The binder, an antibody Fv, covers a surface of the SH3 domain-binding glutamic acid-rich-like protein where several helices and neighbouring loops present a mixture of hydrophobic side chains, charged groups and exposed backbone.

Target sequence: MVIRVFIASSSGFVAIKKKQQDVVRFLEANKIEFEEVDITMSEEQRQWMYKNVPPEKKPAQGNPLPPQIFNGDRYCGDYDSFFESKESNTVFSFLGLKPRLTSKVGKSYLILV

Starting Fv: VH: EVQLVESGGGLVQPGRSLRLSCTASGFIFSKYNMDWVRQAPGKGLEWVAEIEGNSVVIHTEYAESVKGRFTISRDDSKSIVYLQMNSLRTEDTALYYCTRLIQRLYDALIFAYMDVWGKGTTVTVSS VL: DIQMTQSPSSVSASVGDRVTITCRASQSISIGLNWYQQKPGKAPKLLIYKADSLQSGVPSRFSGSGSGTDFTLTISSLQPEDFASYFCQQGYKSPFTFGGGTKVEME

Predicted complex (target, then binder):
Amino acid sequence: MVIRVFIASSSGFVAIKKKQQDVVRFLEANKIEFEEVDITMSEEQRQWMYKNVPPEKKPAQGNPLPPQIFNGDRYCGDYDSFFESKESNTVFSFLGLKPRLTSKVGKSYLILV
Amino acid sequence: EVQLVESGGGLVQPGRSLRLSCTASGFIFSKYNMDWVRQAPGKGLEWVAEIEGNSVVIHTEYAESVKGRFTISRDDSKSIVYLQMNSLRTEDTALYYCTRLIQRLYDALIFAYMDVWGKGTTVTVSS
Amino acid sequence: DIQMTQSPSSVSASVGDRVTITCRASQSISIGLNWYQQKPGKAPKLLIYKADSLQSGVPSRFSGSGSGTDFTLTISSLQPEDFASYFCQQGYKSPFTFGGGTKVEME
Repeated sequence: MVIRVFIASSSGFVAIKKKQQDVVRFLEANKIEFEEVDITMSEEQRQWMYKNVPPEKKPAQGNPLPPQIFNGDRYCGDYDSFFESKESNTVFSFLGLKPRLTSKVGKSYLILV
Repeated sequence: EVQLVESGGGLVQPGRSLRLSCTASGFIFSKYNMDWVRQAPGKGLEWVAEIEGNSVVIHTEYAESVKGRFTISRDDSKSIVYLQMNSLRTEDTALYYCTRLIQRLYDALIFAYMDVWGKGTTVTVSS
Repeated sequence: DIQMTQSPSSVSASVGDRVTITCRASQSISIGLNWYQQKPGKAPKLLIYKADSLQSGVPSRFSGSGSGTDFTLTISSLQPEDFASYFCQQGYKSPFTFGGGTKVEME
């Protein structure tokens, strides 16, 4: 029922940090209720993410890279899916949320970014 | 068979420009980060630049010694990564390798390693 | 930037010898240490990633150990094809810096 964004706060990779921030900042600016779930802080939540990302999104070695986005237990997607949903004005559908009547998603996104 | 083949090296005067190319084959190029690493004659290895793969928003990163002078880019339709080198200096003289970077999450930490290397292309910057 | 200090800079050894090379990071890199082999005139080749994981096709005489800041590459019984330079590299935090290298040469 609540959007969950899985992150790794200890990442030493600039691109991953920026992607995590882009998701979080978008949700904040659009007043979308969400949780940050830091996989470095909870083994239980880390293992839950590893188990619940769809098999087609898992790499051959290791585990899927953050950020990973869920609505409750339903998988929404990774950063690429999130970005594409913003570009096609389908981000609320991507998140499993009702669209907002007065939202200018593209314009709001540009302000937030 | 996974292969990386660099080209475009040569002898140039300081202050000039050169563009290196690296052609990839045997794997889904668009899914991988690609890096350039150089080795000055008789010296060790120095990381130069990286371009992200598997992303609609492509991130690049540069060593401080080349930032502002070098630009890494990619053409996923041709499976080529480029290194545009401007304002070349004698200290840029090196064998330039193209590498495939593997980036994976293990136990909450993200690690990277270079599992495929090309044979390199030589850049000589001399008066 | 994380500095990688590699020692020794060279070692003279004979076929059959046990060779140990060390690498130290200026700050903790967890297990994010890679080892590469470079034969004269050739490109580097990945031997070991994540401190102790052997890359496919690498002989079992190569092994790695360590975590945090101190890491070791061991060749248990040196073969003629192992005379080469060896480089460590941290893959924990960009930029991915390399050690200065160790040349293993015939005694």

All structures and effects on binding described here come from computation, not experiment. Binder residues carry the prefix H: (heavy chain) or L: (light chain), and target residues have none. Numbering is sequential along each chain.

Trial 1 makes the CDR-H3 change H:L105Y, and the modelled interaction gets much weaker. The starting leucine rests against I39, Y50 and N63, and its backbone hydrogen-bonds to that of N63. The tyrosine variant cannot be placed reliably, so crowding by the larger ring is only a possible cause. The starting design remains the current lead.

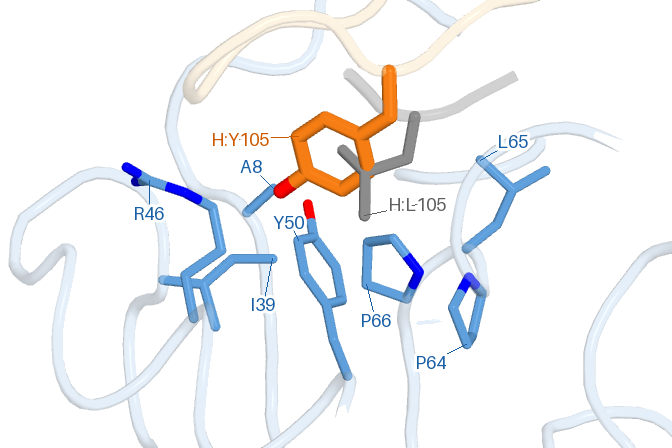
H:L105Y is shown near I39, Y50 and L65, with the old side chain in gray, the new one in orange and target residues in blue. Dashes in these pictures mark polar contacts in a single prediction; the discussion ignores those that don't recur across predictions.

In trial 2, H:L105R is predicted to be strongly deleterious. No dependable binding geometry emerges for this variant. A long, charged side chain is plausibly a poor substitute for leucine against I39 and Y50, and leucine stays.

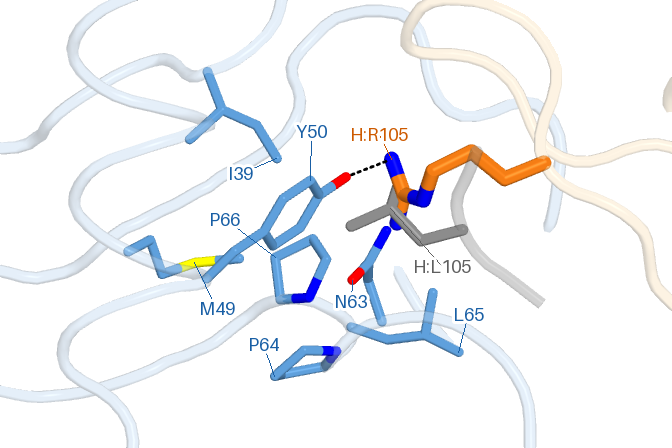
H:L105R is shown with I39, M49, Y50 and the N63–P66 loop segment.

Trial 3 combines changes in CDR-H3 and CDR-L3, H:A108V/L:Y92V, and the modelled interaction gets much stronger. H:V108 lies against T40 and R46, as the alanine did. L:Y92 only grazed S10, G12 and F13, and L:V92 grazes just G12 and F13. The larger differences lie elsewhere: H:L105 gains contact with L65, and H:D107 forms a salt bridge with R46 and a backbone hydrogen bond to Y50, while H:R104 leaves P59. This trial alone cannot apportion the benefit, and both changes enter the current lead.

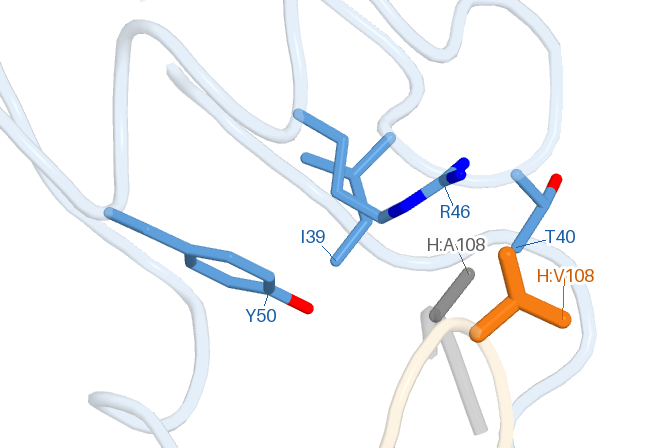
H:A108V is shown with I39, T40, R46 and Y50.

Trial 4 introduces H:L105I, which greatly weakens the modelled interaction. Isoleucine still meets Y50, N63 and L65, but the backbone hydrogen bonding to N63 disappears. The two side chains match in size and are similarly hydrophobic, which points to shape: branching next to the backbone may disturb how the loop sits. The change is dropped.

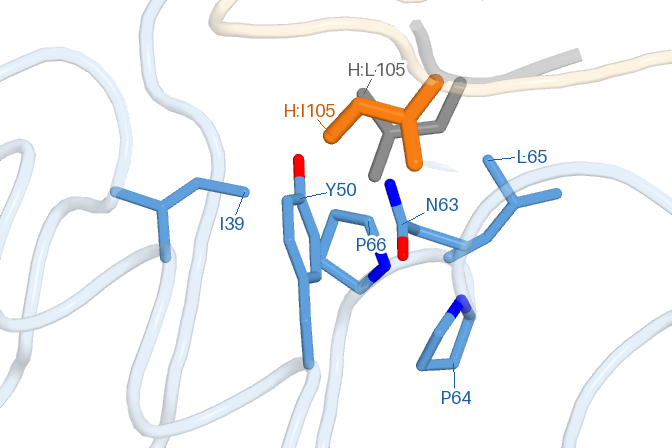
H:L105I is shown with I39, Y50, N63 and L65.

With H:R104E, trial 5 yields a weaker modelled interaction. The arginine, also in CDR-H3, lies against Q61. Glutamate keeps that contact and adds G62, but H:I110 loses its contact with P66. That loss or the charge reversal may outweigh the local gain, and arginine is retained.

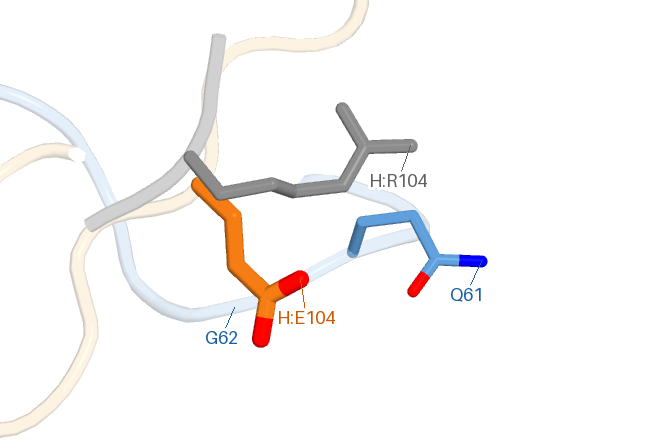
H:R104E is shown beside Q61 and G62.

Trial 6 tests H:S55T in CDR-H2, and the change is predicted to be beneficial. Serine and threonine both hydrogen-bond to K19 and D80, so the contacts do not explain the difference. The added methyl group might help hold the hydroxyl in position. H:T55 joins the current lead.

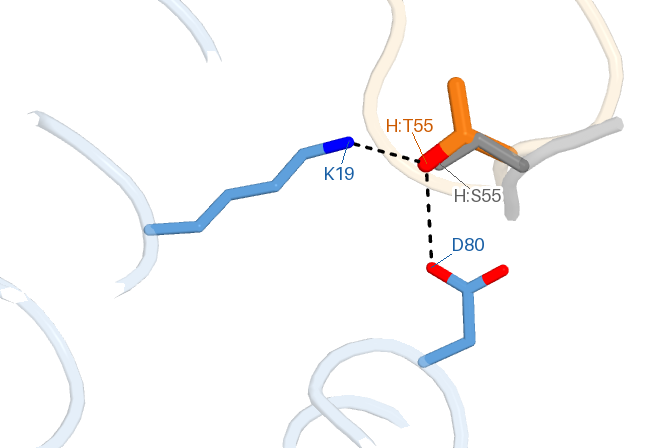
H:S55T is shown with K19 and D80.

At the adjacent position, H:V56G in trial 7 is predicted to be deleterious. Valine sits against the helical residues D80 and F83 and hydrogen-bonds to D80 through its backbone, whereas glycine scarcely reaches F83. H:T55 also loses its bonds to K19 and D80, and H:V57 parts from Y79. New hydrogen bonds from H:N54 to D80 and from H:R104 to the Q61 backbone do not compensate. Glycine probably both removes packing surface and loosens CDR-H2, and valine is kept.

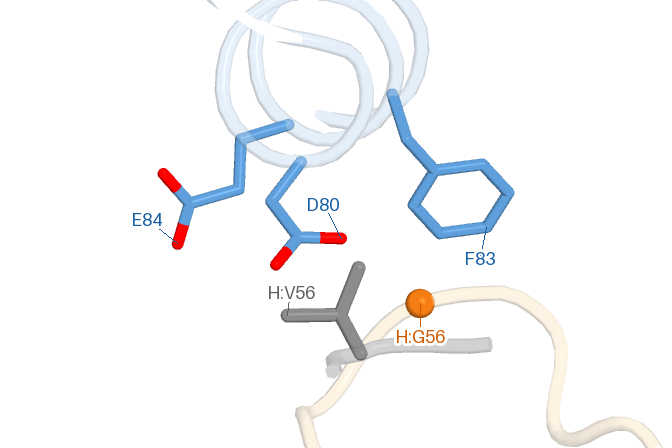
H:V56G is shown with D80, F83 and E84.

Trial 8 makes the change H:L105D, and the modelled interaction becomes far weaker. Aspartate preserves the contacts with Y50 and N63, including the backbone bonding, and adds a hydrogen bond to Y50, while H:R104 gains one to the Q61 backbone. Contact with L65 is lost, however. Placing a charge among hydrophobic residues probably costs more than the new bonds return. The current lead is unchanged.

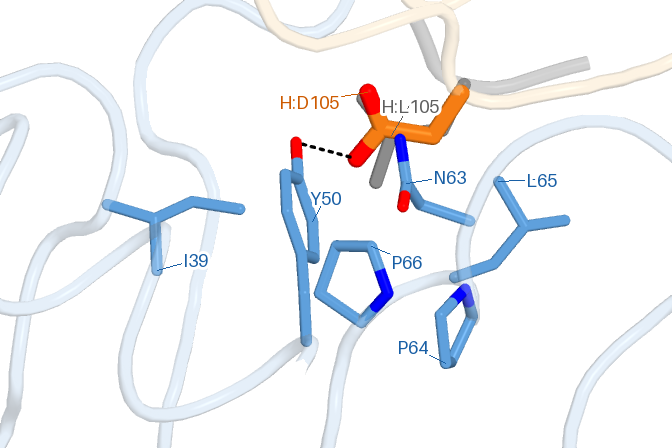
H:L105D is shown with I39, Y50, N63 and L65.

In trial 9, L:V92Y restores the starting residue and is predicted to be strongly deleterious. Either side chain only skims G12 and F13, with tyrosine also approaching S10, yet H:L105 loses the L65 contact that appeared in trial 3. This single change isolates valine at L:92 as an important contributor, and it stays. Its effect seems indirect, perhaps because the bulkier tyrosine alters how CDR-H3 settles on the target.

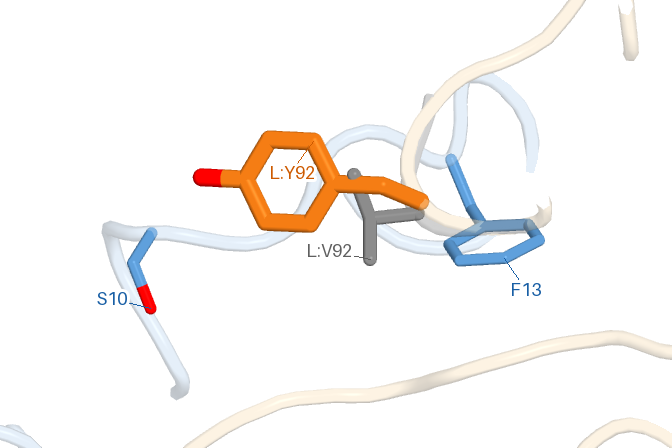
L:V92Y is shown near S10 and F13.

Trial 10 examines H:L105H, giving a much weaker modelled interaction. The variant's placement is too uncertain for contacts to be assigned. A flat, polar imidazole presumably cannot reproduce the fit of leucine against Y50, N63 and L65, and it is not adopted.

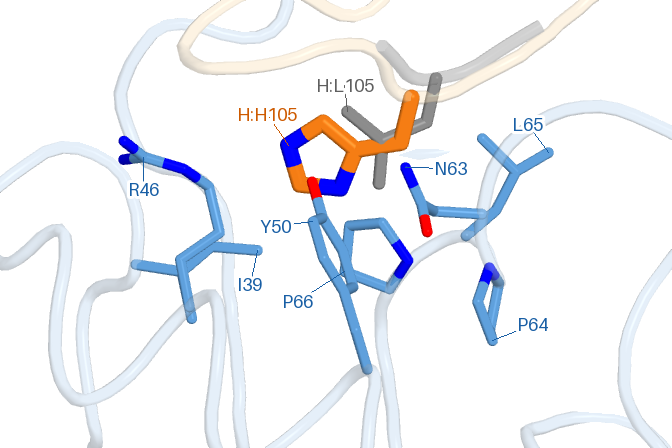
H:L105H is shown with I39, R46, Y50 and the N63–P66 segment.

In trial 11, H:L105T is predicted to be highly deleterious. Again there is no trustworthy bound structure to compare with that of the leucine design. Threonine is shorter, more polar and, like isoleucine, branched next to the backbone, any of which could spoil the fit. Leucine remains in the current lead.

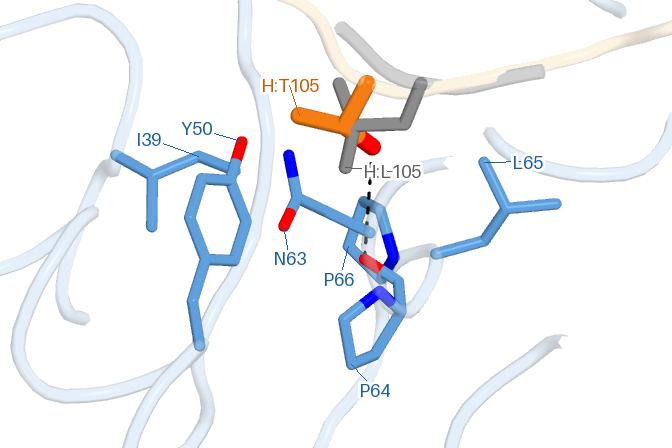
H:L105T is shown with I39, Y50, N63 and L65.

Trial 12 introduces L:S94D in CDR-L3, and the modelled interaction gets stronger. In the current lead, serine makes only marginal contact with G12. Aspartate forms a backbone-to-backbone hydrogen bond with G12, as serine did in the starting design, and also lies against F13 and V14 and hydrogen-bonds to the V14 backbone. V14 lies at the start of a helix, where free backbone NH groups often suit a carboxylate, which may explain the gain. Elsewhere, H:R104 gains a bond to the Q61 backbone and H:T55 loses its bond to K19. The change is carried forward.

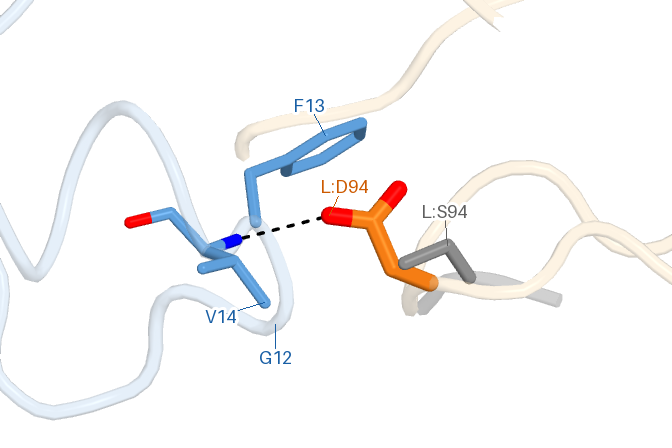
L:S94D is shown with G12, F13 and V14.

The nearby change L:F96L, in trial 13, is predicted to be neutral. Phenylalanine sits against F13, whereas leucine hardly reaches it. The aromatic contact therefore appears dispensable, possibly because CDR-H3 also covers F13. The current lead keeps phenylalanine.

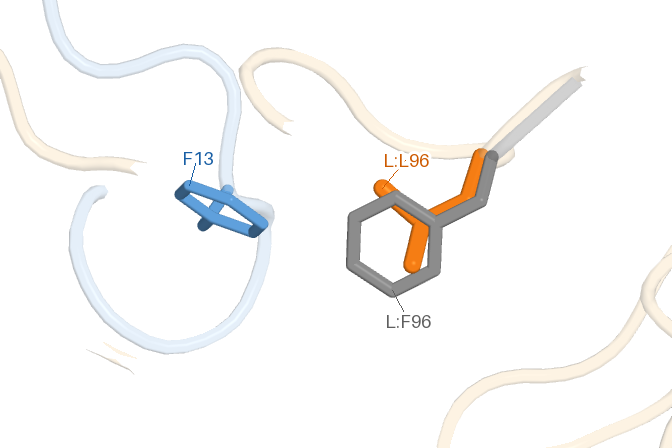
L:F96L is shown beside F13.

Trial 14 restores a starting residue through H:V108A, which strengthens the modelled interaction. Valine contacts T40 and R46, and alanine only R46, while the hydrogen bond from H:R104 shifts from the backbone of Q61 to its side chain. These contacts do not clearly explain the gain, although a smaller residue may let the loop sit more comfortably. Together with trial 9, the result suggests that L:Y92V supplied the benefit in trial 3. Alanine is adopted.

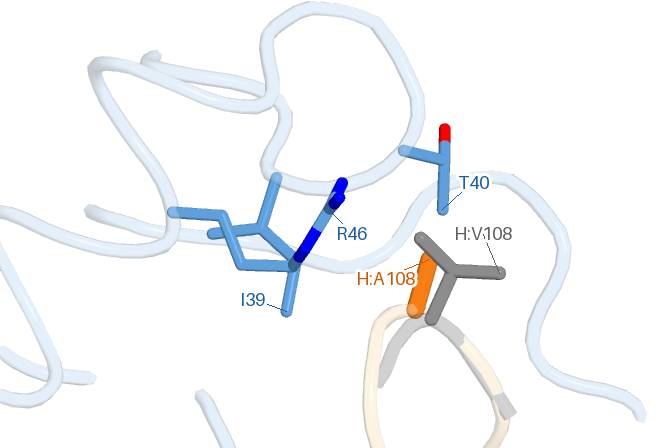
H:V108A is shown with I39, T40 and R46.

The best design overall is that of trial 14. It differs from the start by H:S55T/L:Y92V/L:S94D, its modelled interaction is much stronger, and its interface is predicted with confidence.

Final Fv: VH: EVQLVESGGGLVQPGRSLRLSCTASGFIFSKYNMDWVRQAPGKGLEWVAEIEGNTVVIHTEYAESVKGRFTISRDDSKSIVYLQMNSLRTEDTALYYCTRLIQRLYDALIFAYMDVWGKGTTVTVSS VL: DIQMTQSPSSVSASVGDRVTITCRASQSISIGLNWYQQKPGKAPKLLIYKADSLQSGVPSRFSGSGSGTDFTLTISSLQPEDFASYFCQQGVKDPFTFGGGTKVEME

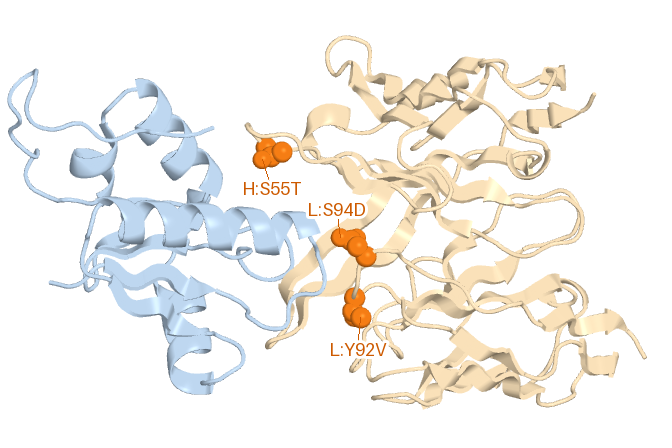
The whole final complex is shown with the target in pale blue, the binder in pale orange and the side chains that differ from the start as orange spheres.

Against this target, the predictions favor a CDR-H3 anchored by leucine at H:105, fitted against I39, Y50 and L65 with its backbone bonded to N63. The aromatic, charged, polar and β-branched replacements tried there all fare far worse. Around it, arginine is preferred to glutamate at H:104, beside Q61, and alanine to valine at H:108, beside R46. H:I110 contacts F13, I16, L65 and P66, and H:E52 pairs with K19, although neither position is varied here. CDR-H2 does best with threonine at H:55, bonding to D80, and a hydrophobic valine at H:56, against F83. In CDR-L3, the predictions favor a compact valine at L:92 and an aspartate at L:94 that engages the backbone of G12 and V14, while L:96 accepts phenylalanine or leucine. They argue against tyrosine at L:92, glycine at H:56, and trading the hydrophobic fit at H:105 for extra hydrogen bonds.